Minibinder against a sigma-70 region 2 protein: substitution notes

One tryptophan stands out at this site, an aromatic side chain set among lysines and arginines on the target's surface. The target is the RNA polymerase sigma-70 region 2 domain-containing protein from Liquorilactobacillus; in bacteria, this region of sigma factors helps recognise promoter DNA. Nobody has measured binding here: the structures, contacts and outcomes below are all computed by a structure prediction model.

Target sequence: MKVNRYEQVLLDIIPELIIFLQKLGATKTEAEDLSQDIFIKAWQMDLELSPLQLKAYLKKAAKSHYIDLRRHQQRAKIIIDRFGPTLLKEVDDSVFCAETIKNKQRLFGALEKLTLVEQKLILERYQQRDSIQKIAEKNSLSQAAVKMRLYRVKRKLRRLMKRGWKSE

Starting minibinder, the first template: MDREELREFLQVLREFVRDMIDELIEERKSGDSEEDREEYMRLLRTLFEIYRALARFRQRVEEEEEQ

The tryptophan is target Trp165. Around it lie basic residues such as Arg158, Lys162 and Lys166, while other parts of the site are hydrophobic, with Phe83, Leu87 and Leu157. The binder meets this surface with two helices and the loop that joins them. Each candidate below is compared with the template of the moment, and replaces it only if it is superior by the score.

1. Leu6Asn/Glu34Asn changes helix 1 and the connecting loop together. In the template, Leu6 packs against target Phe83, and Glu34 lies against target Arg155 while forming salt bridges with Arg155 and Arg159. The candidate is inferior by the score, so the template stays. The pose shifts: Asn6 has no lasting contact with the target, and Asn34 only grazes Arg155. Binder Phe9 and Leu10 also lose target Leu87. Lost hydrophobic contact and lost charge pairing may both contribute, but the pair cannot be separated.

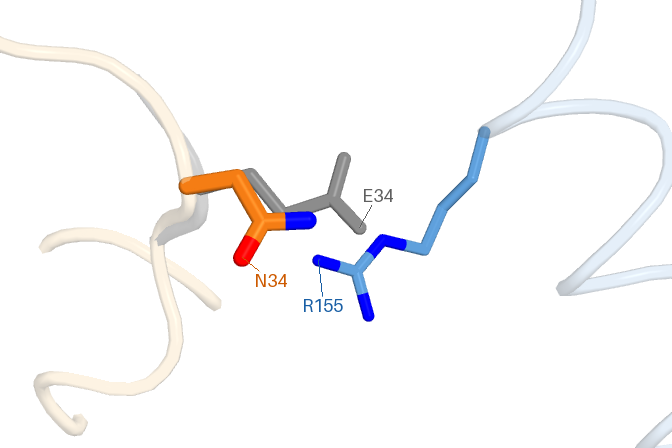
Glu34Asn beside target Arg155, with the old side chain in gray, the new one in orange and the target's residue in blue. Throughout, dashed lines are the polar contacts of just the one model drawn; some don't hold up in repeat predictions, and the text doesn't count them.

2. Arg60Leu sits in helix 2, where Arg60 forms a salt bridge with target Glu90. By the score, this candidate is level with the template, which is kept. Leu60 finds no steady partner on the target, the pose shifts, and binder Phe9, Leu10 and Phe57 all lose target Leu87. The salt bridge probably contributes little to the prediction.

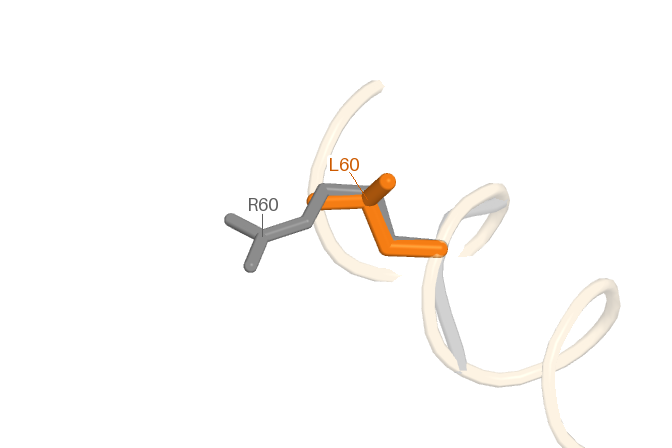
Arg60Leu, with no target residue close enough to be drawn.

3. Glu39Lys reverses a charge in helix 2. Glu39 packs against target Lys162 and makes salt bridges with Lys162 and Lys166. The candidate is far inferior by the score and is set aside. The model gives no pose reliable enough to read contacts from. A likely reason is repulsion, since the new lysine would bring positive charge to a positively charged patch.

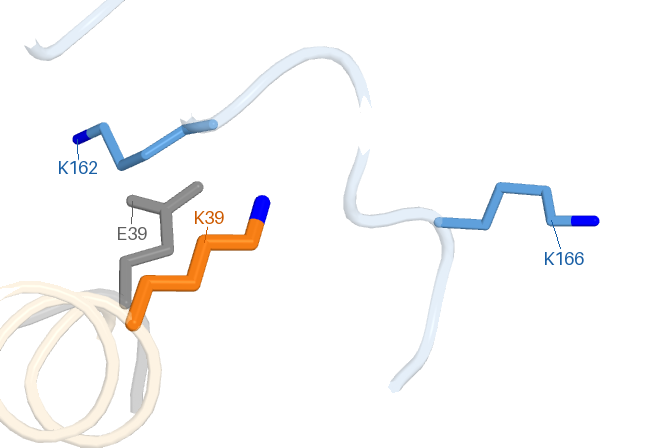
Glu39Lys near target Lys162 and Lys166.

4. Glu27Met replaces an acid in helix 1. Glu27 hydrogen-bonds to target Tyr151, packs against it, and forms salt bridges with target Arg155 and Arg158. Scored against the template, the candidate is inferior and goes no further. Met27 keeps no steady target contact. The pose shifts, and binder Leu10, Leu13 and Phe16 each lose a hydrophobic contact, although Tyr40 and Leu47 gain some. Methionine cannot replace the acid's charge pairing, which probably accounts for part of the loss.

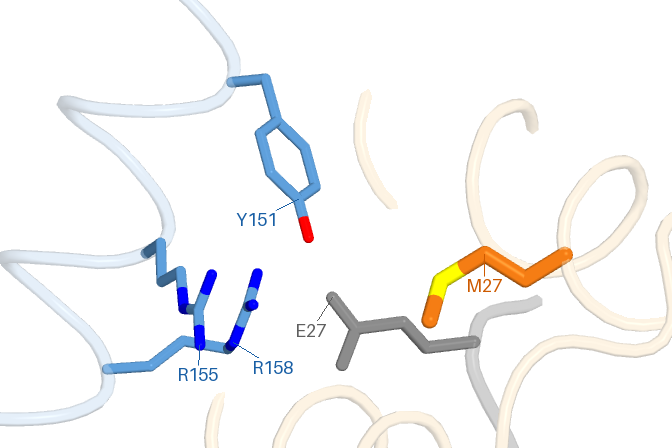
Glu27Met with target Tyr151, Arg155 and Arg158.

5. Phe16Asp places an acid in the middle of helix 1. Phe16 packs against target Leu111, Ile122, Tyr126, Lys154 and Leu157. The candidate is far inferior by the score, leaving the template as it was. No trustworthy pose comes back, so new contacts cannot be described. Aspartate is charged and small, and most likely suits this largely hydrophobic pocket poorly, even with one lysine at hand.

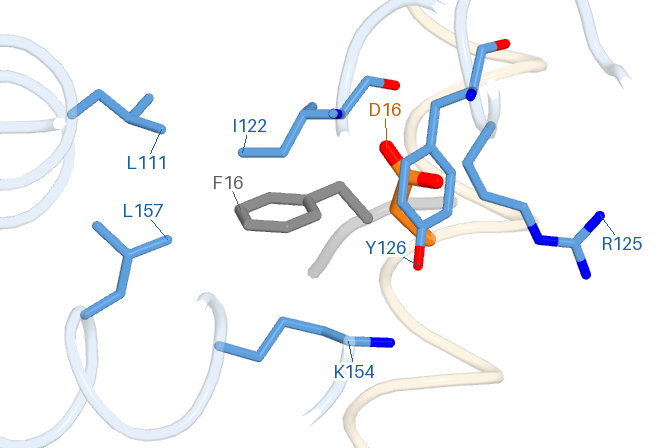
Phe16Asp among target Leu111, Ile122, Arg125, Tyr126, Lys154 and Leu157.

6. Glu15Ser removes a charge from helix 1, where Glu15 forms a salt bridge with target Arg129. The candidate and the template are equal by the score, and the template is retained. Ser15 makes only slight contact with target Tyr126, and no other contact changes noticeably. The prediction seems not to depend on this single charge pair.

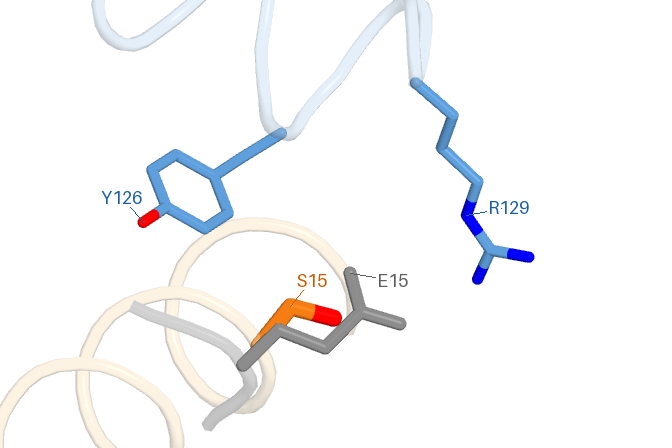
Glu15Ser near target Tyr126 and Arg129.

7. Arg60Asn returns to the helix 2 position that pairs with target Glu90, this time with a neutral polar side chain. It is neither superior nor inferior by the score; the template continues. Asn60 just brushes target Val95, and the salt bridge is gone. As with leucine here, the likely reading is that the pairing with Glu90 adds little.

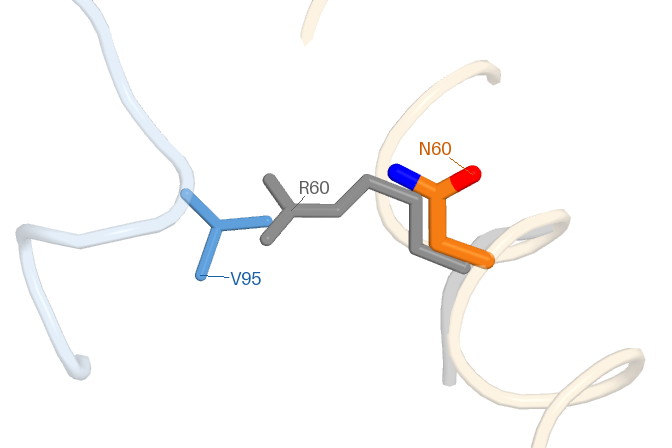
Arg60Asn near target Val95.

8. Leu24Ile reshapes a hydrophobic side chain in helix 1 without changing its polarity. Leu24 packs against target Arg158. The score puts the candidate on a par with the template, which remains in place. Ile24 still packs against Arg158. The pose shifts somewhat, with binder Met20 gaining Arg158 and Leu10 losing target Leu87. Because the two side chains are so alike in size and character, an even result is unsurprising.

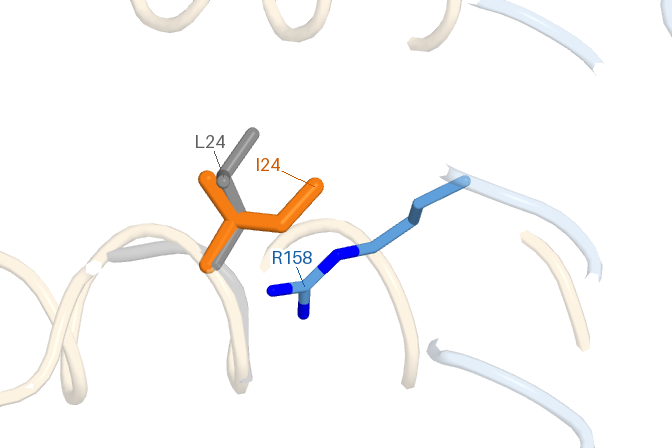
Leu24Ile against target Arg158.

9. Asp2Gly strips the side chain from a residue near the start of the binder, ahead of helix 1. Asp2 makes only marginal contact with target Arg82 and Phe83. There is no real difference by the score, and the template is not replaced. Gly2 still skims Phe83, while binder Phe57 picks up target Thr86. A side chain with so little contact probably has little to lose.

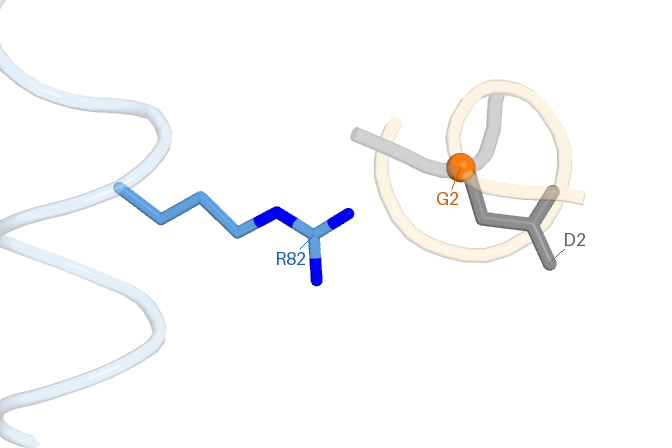
Asp2Gly near target Arg82.

10. Met1Leu exchanges one hydrophobic side chain for another at the binder's first residue, which packs against target Arg82 and Phe83. The candidate matches the template by the score, and the template carries on. Leu1 holds on to Phe83 but gives up Arg82. Keeping the hydrophobic contact may be enough at this position.

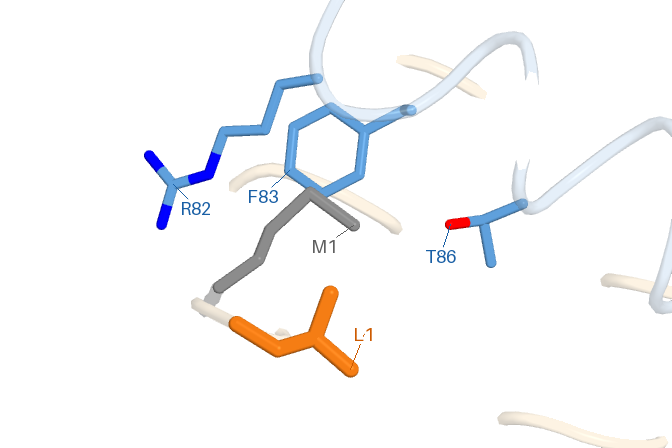
Met1Leu near target Arg82, Phe83 and Thr86.

11. Glu35Lys reverses a charge in the connecting loop. Glu35 forms salt bridges with target Arg158 and Lys162 and also packs against Lys162. The candidate proves inferior by the score and is dropped. Lys35 has no steady target contact, and the neighbouring binder Glu34 loses its contacts with target Arg155 and Arg159. New bonds from Glu23 and Glu39 do not make up for this. Repulsion between like charges is the probable cause.

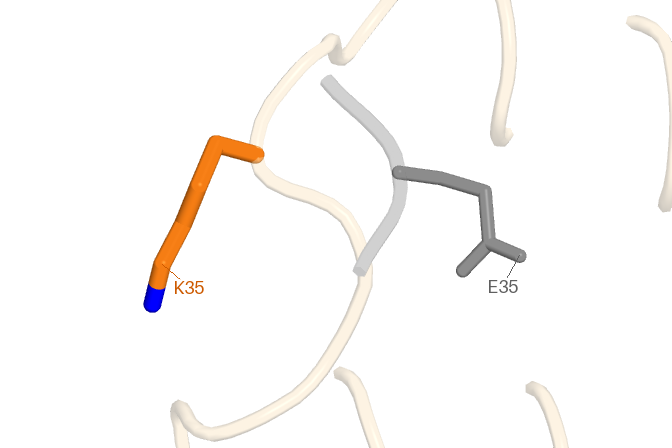
Glu35Lys, with no target residue close enough to be drawn.

12. Leu24Val/Ala53Val changes both helices. Leu24 packs against target Arg158 from helix 1, and Ala53 packs against target Phe96 from helix 2. Together they make a candidate inferior by the score, and the template holds. Val24 keeps Arg158, Val53 packs against target Lys104 instead of Phe96, and binder Phe9 loses target Leu87. These small changes do not clearly explain the drop, nor do they show which substitution is responsible.

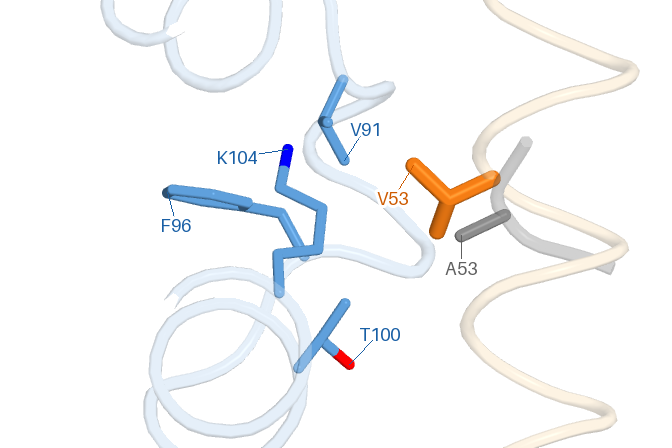
Ala53Val near target Val91, Phe96, Thr100 and Lys104.

13. Leu43Met is a hydrophobic exchange in helix 2. Leu43 packs against target Arg158, Met161 and Trp165. This candidate is superior by the score and becomes the template, so Met43 is carried forward. Met43 touches the same three target residues, and binder Phe9 even loses target Leu87. The contact list therefore does not explain the gain; methionine's longer, more flexible chain may simply settle better here.

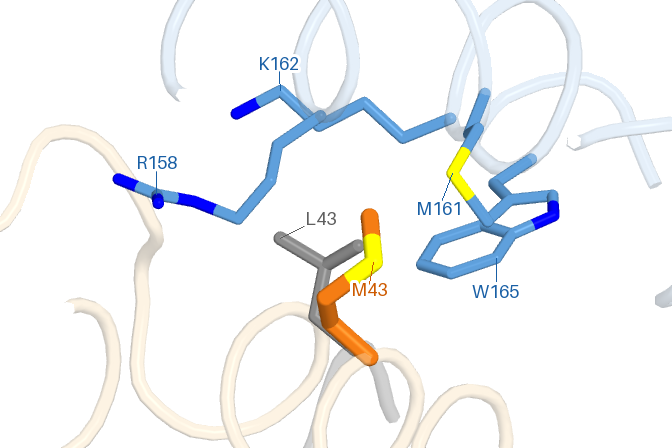
Leu43Met against target Arg158, Met161, Lys162 and Trp165.

14. Glu39Leu puts a neutral hydrophobic side chain at the helix 2 position where Glu39 packs against target Lys166 and forms salt bridges with Lys162 and Lys166. It is far inferior by the score, and the template with Met43 stands. Leu39 packs against target Trp165, but the pose shifts. Binder Phe16 loses target Leu111, and both Glu27 and the backbone of Asp32 lose their bonds to target Arg155. Contact with the tryptophan apparently does not repay the lost charge pairing.

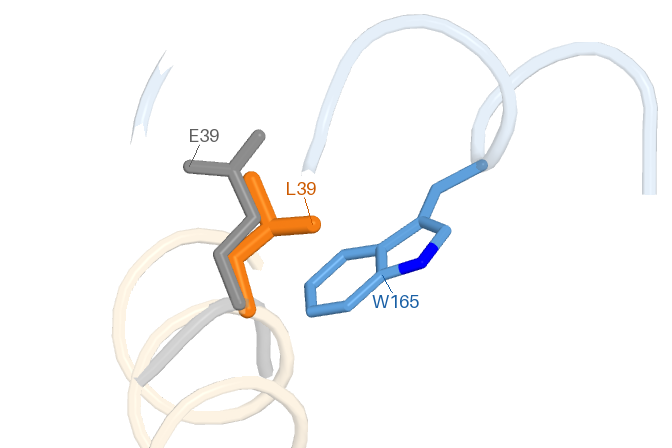
Glu39Leu beside target Trp165.

15. Phe16Leu trades an aromatic side chain in helix 1 for a smaller aliphatic one. Phe16 packs against target Leu111, Ile122, Tyr126, Lys154 and Leu157. The candidate is superior by the score, and Leu16 joins Met43 in the new template. Leu16 keeps Tyr126, Lys154 and Leu157. Elsewhere, binder Phe9 gains target Ile80 and Leu87, and Arg42 gains a salt bridge with Glu99, while Glu27 loses Arg155 and Met43 loses Met161. A smaller hydrophobic group may fit the pocket better, though the mixed contacts do not prove it.

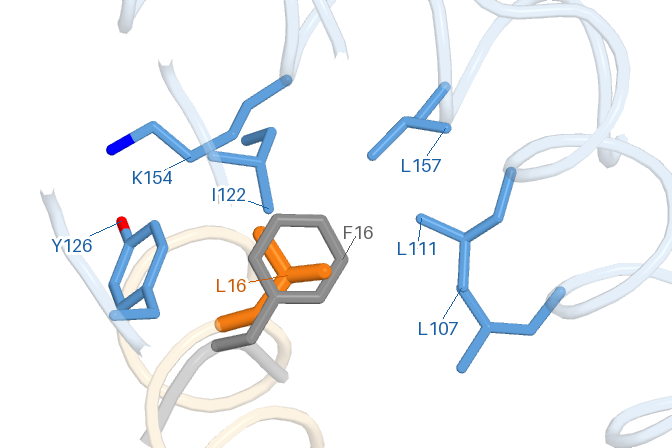
Phe16Leu among target Leu107, Leu111, Ile122, Tyr126, Lys154 and Leu157.

16. Phe48Met lies in helix 2, at a position with no steady target contact. By the score the candidate comes out even, and the template is unchanged. Met48 makes no steady target contact either; the only difference listed is that binder Phe57 loses target Glu90. Since the residue does not face a partner on the target, a neutral result is reasonable.

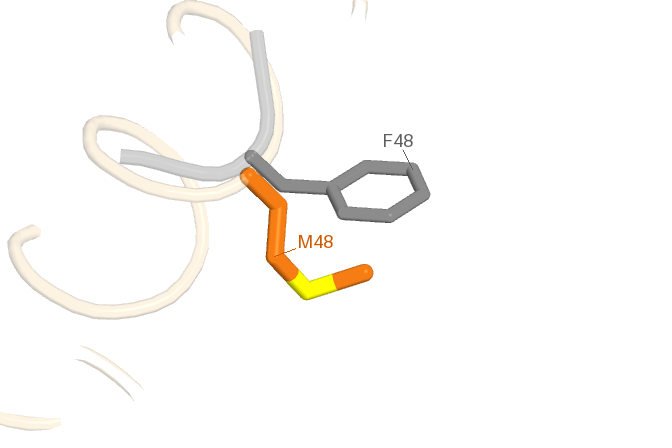
Phe48Met, with no target residue close enough to be drawn.

17. Glu49Leu swaps an acid for a hydrophobic side chain in helix 2. Glu49 hydrogen-bonds to target Asn103. The candidate is no better and no worse by the score, and the template persists. Leu49 packs against target Phe96 and Glu99 instead. Binder Glu27 regains its salt bridge with target Arg155, and Glu99 pairs with binder Arg45 rather than Arg42. New hydrophobic contact may offset the lost hydrogen bond.

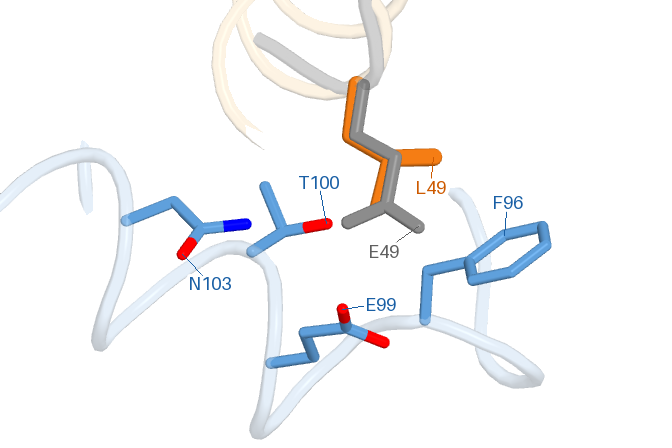
Glu49Leu near target Phe96, Glu99, Thr100 and Asn103.

18. Val12Ala/Ala53Asp trims helix 1 and adds an acid to helix 2. Val12 packs against target Tyr126 and Gln127, while Ala53 barely reaches target Thr100 and Lys104. Judged by the score, the pair is superior, and both substitutions enter the template. Ala12 keeps Tyr126; Asp53 packs against Thr100 and forms a salt bridge with Lys104. Binder Asp36 also gains a salt bridge with target Lys166, though Arg42 loses Glu99. The added charge pairing is a plausible source of the gain, but neither substitution is tested alone.

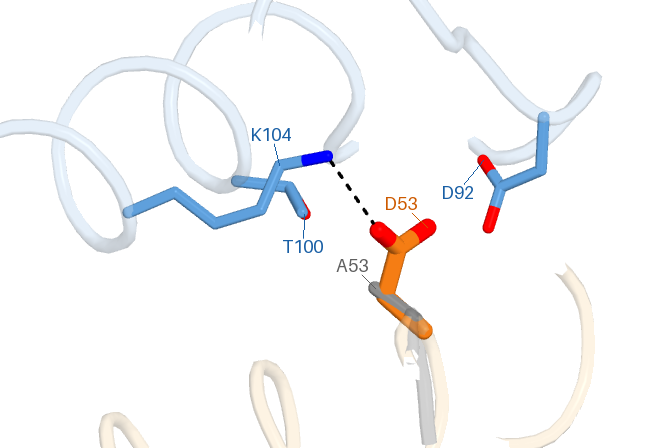
Ala53Asp near target Asp92, Thr100 and Lys104.

19. Leu24Ala/Glu49Asp shortens one side chain in each helix. Leu24 packs against target Arg158, and Glu49 only touches the edge of target Thr100. The result is a tie by the score, so the template is kept. Ala24 still packs against Arg158, and Asp49 hydrogen-bonds to target Thr100 and Asn103. Against that, binder Glu34 loses target Arg155 and Arg159. These gains and losses may cancel out.

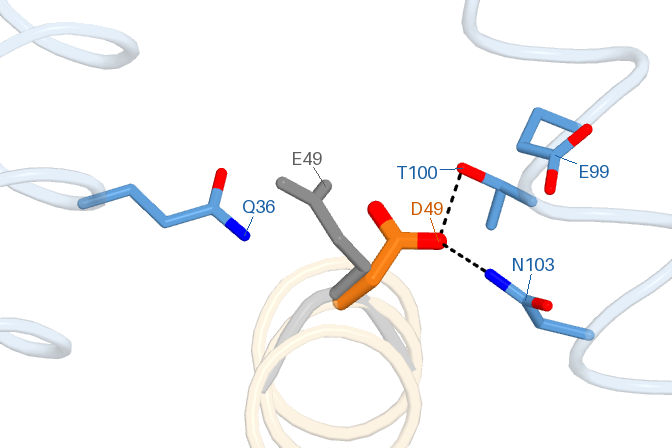
Glu49Asp near target Gln36, Glu99, Thr100 and Asn103.

The best design overall is the template from candidate 18, carrying Val12Ala, Phe16Leu, Leu43Met and Ala53Asp. It is far superior by the score to the starting minibinder, though whether it binds is unknown.

Final sequence: MDREELREFLQALRELVRDMIDELIEERKSGDSEEDREEYMRMLRTLFEIYRDLARFRQRVEEEEEQ

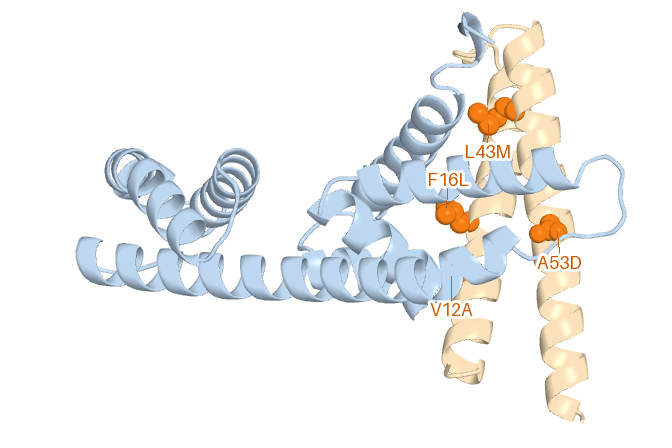
The whole final complex, with the target in pale blue, the binder in pale orange and the side chains that differ from the start as orange spheres.

What this target wants from a binder

The predictions favor acids facing the target's basic patch. Glu39 is the clearest case: both lysine and leucine are far inferior there. Glu27 and Glu35 also look worth keeping, since methionine at 27 and lysine at 35 are inferior. Glu34 makes similar salt bridges, but its only substitution came paired with one at Leu6. Asp53, facing target Lys104, is promising but arrived together with Val12Ala.

Along helix 1, position 16 needs a hydrophobic side chain, with leucine favored over phenylalanine and aspartate strongly disfavored. Leu6, Phe9 and Leu10 supply hydrophobic contact around target Phe83 and Leu87, though none is tested alone. In helix 2, methionine is favored over leucine at position 43, against target Arg158, Met161 and Trp165.

Not every contact matters equally. Positions 1, 2, 15, 48 and 60 accept the substitutions tried with no real change in score. Position 49 accepts leucine, and also aspartate when combined with Leu24Ala. Position 24 accepts isoleucine; its valine version appears only in an inferior pair.

Above all, avoid placing positive charge opposite target Arg158, Lys162 and Lys166, or giving up an acid there for a hydrophobic contact. Avoid a charged group in the pocket around position 16 as well.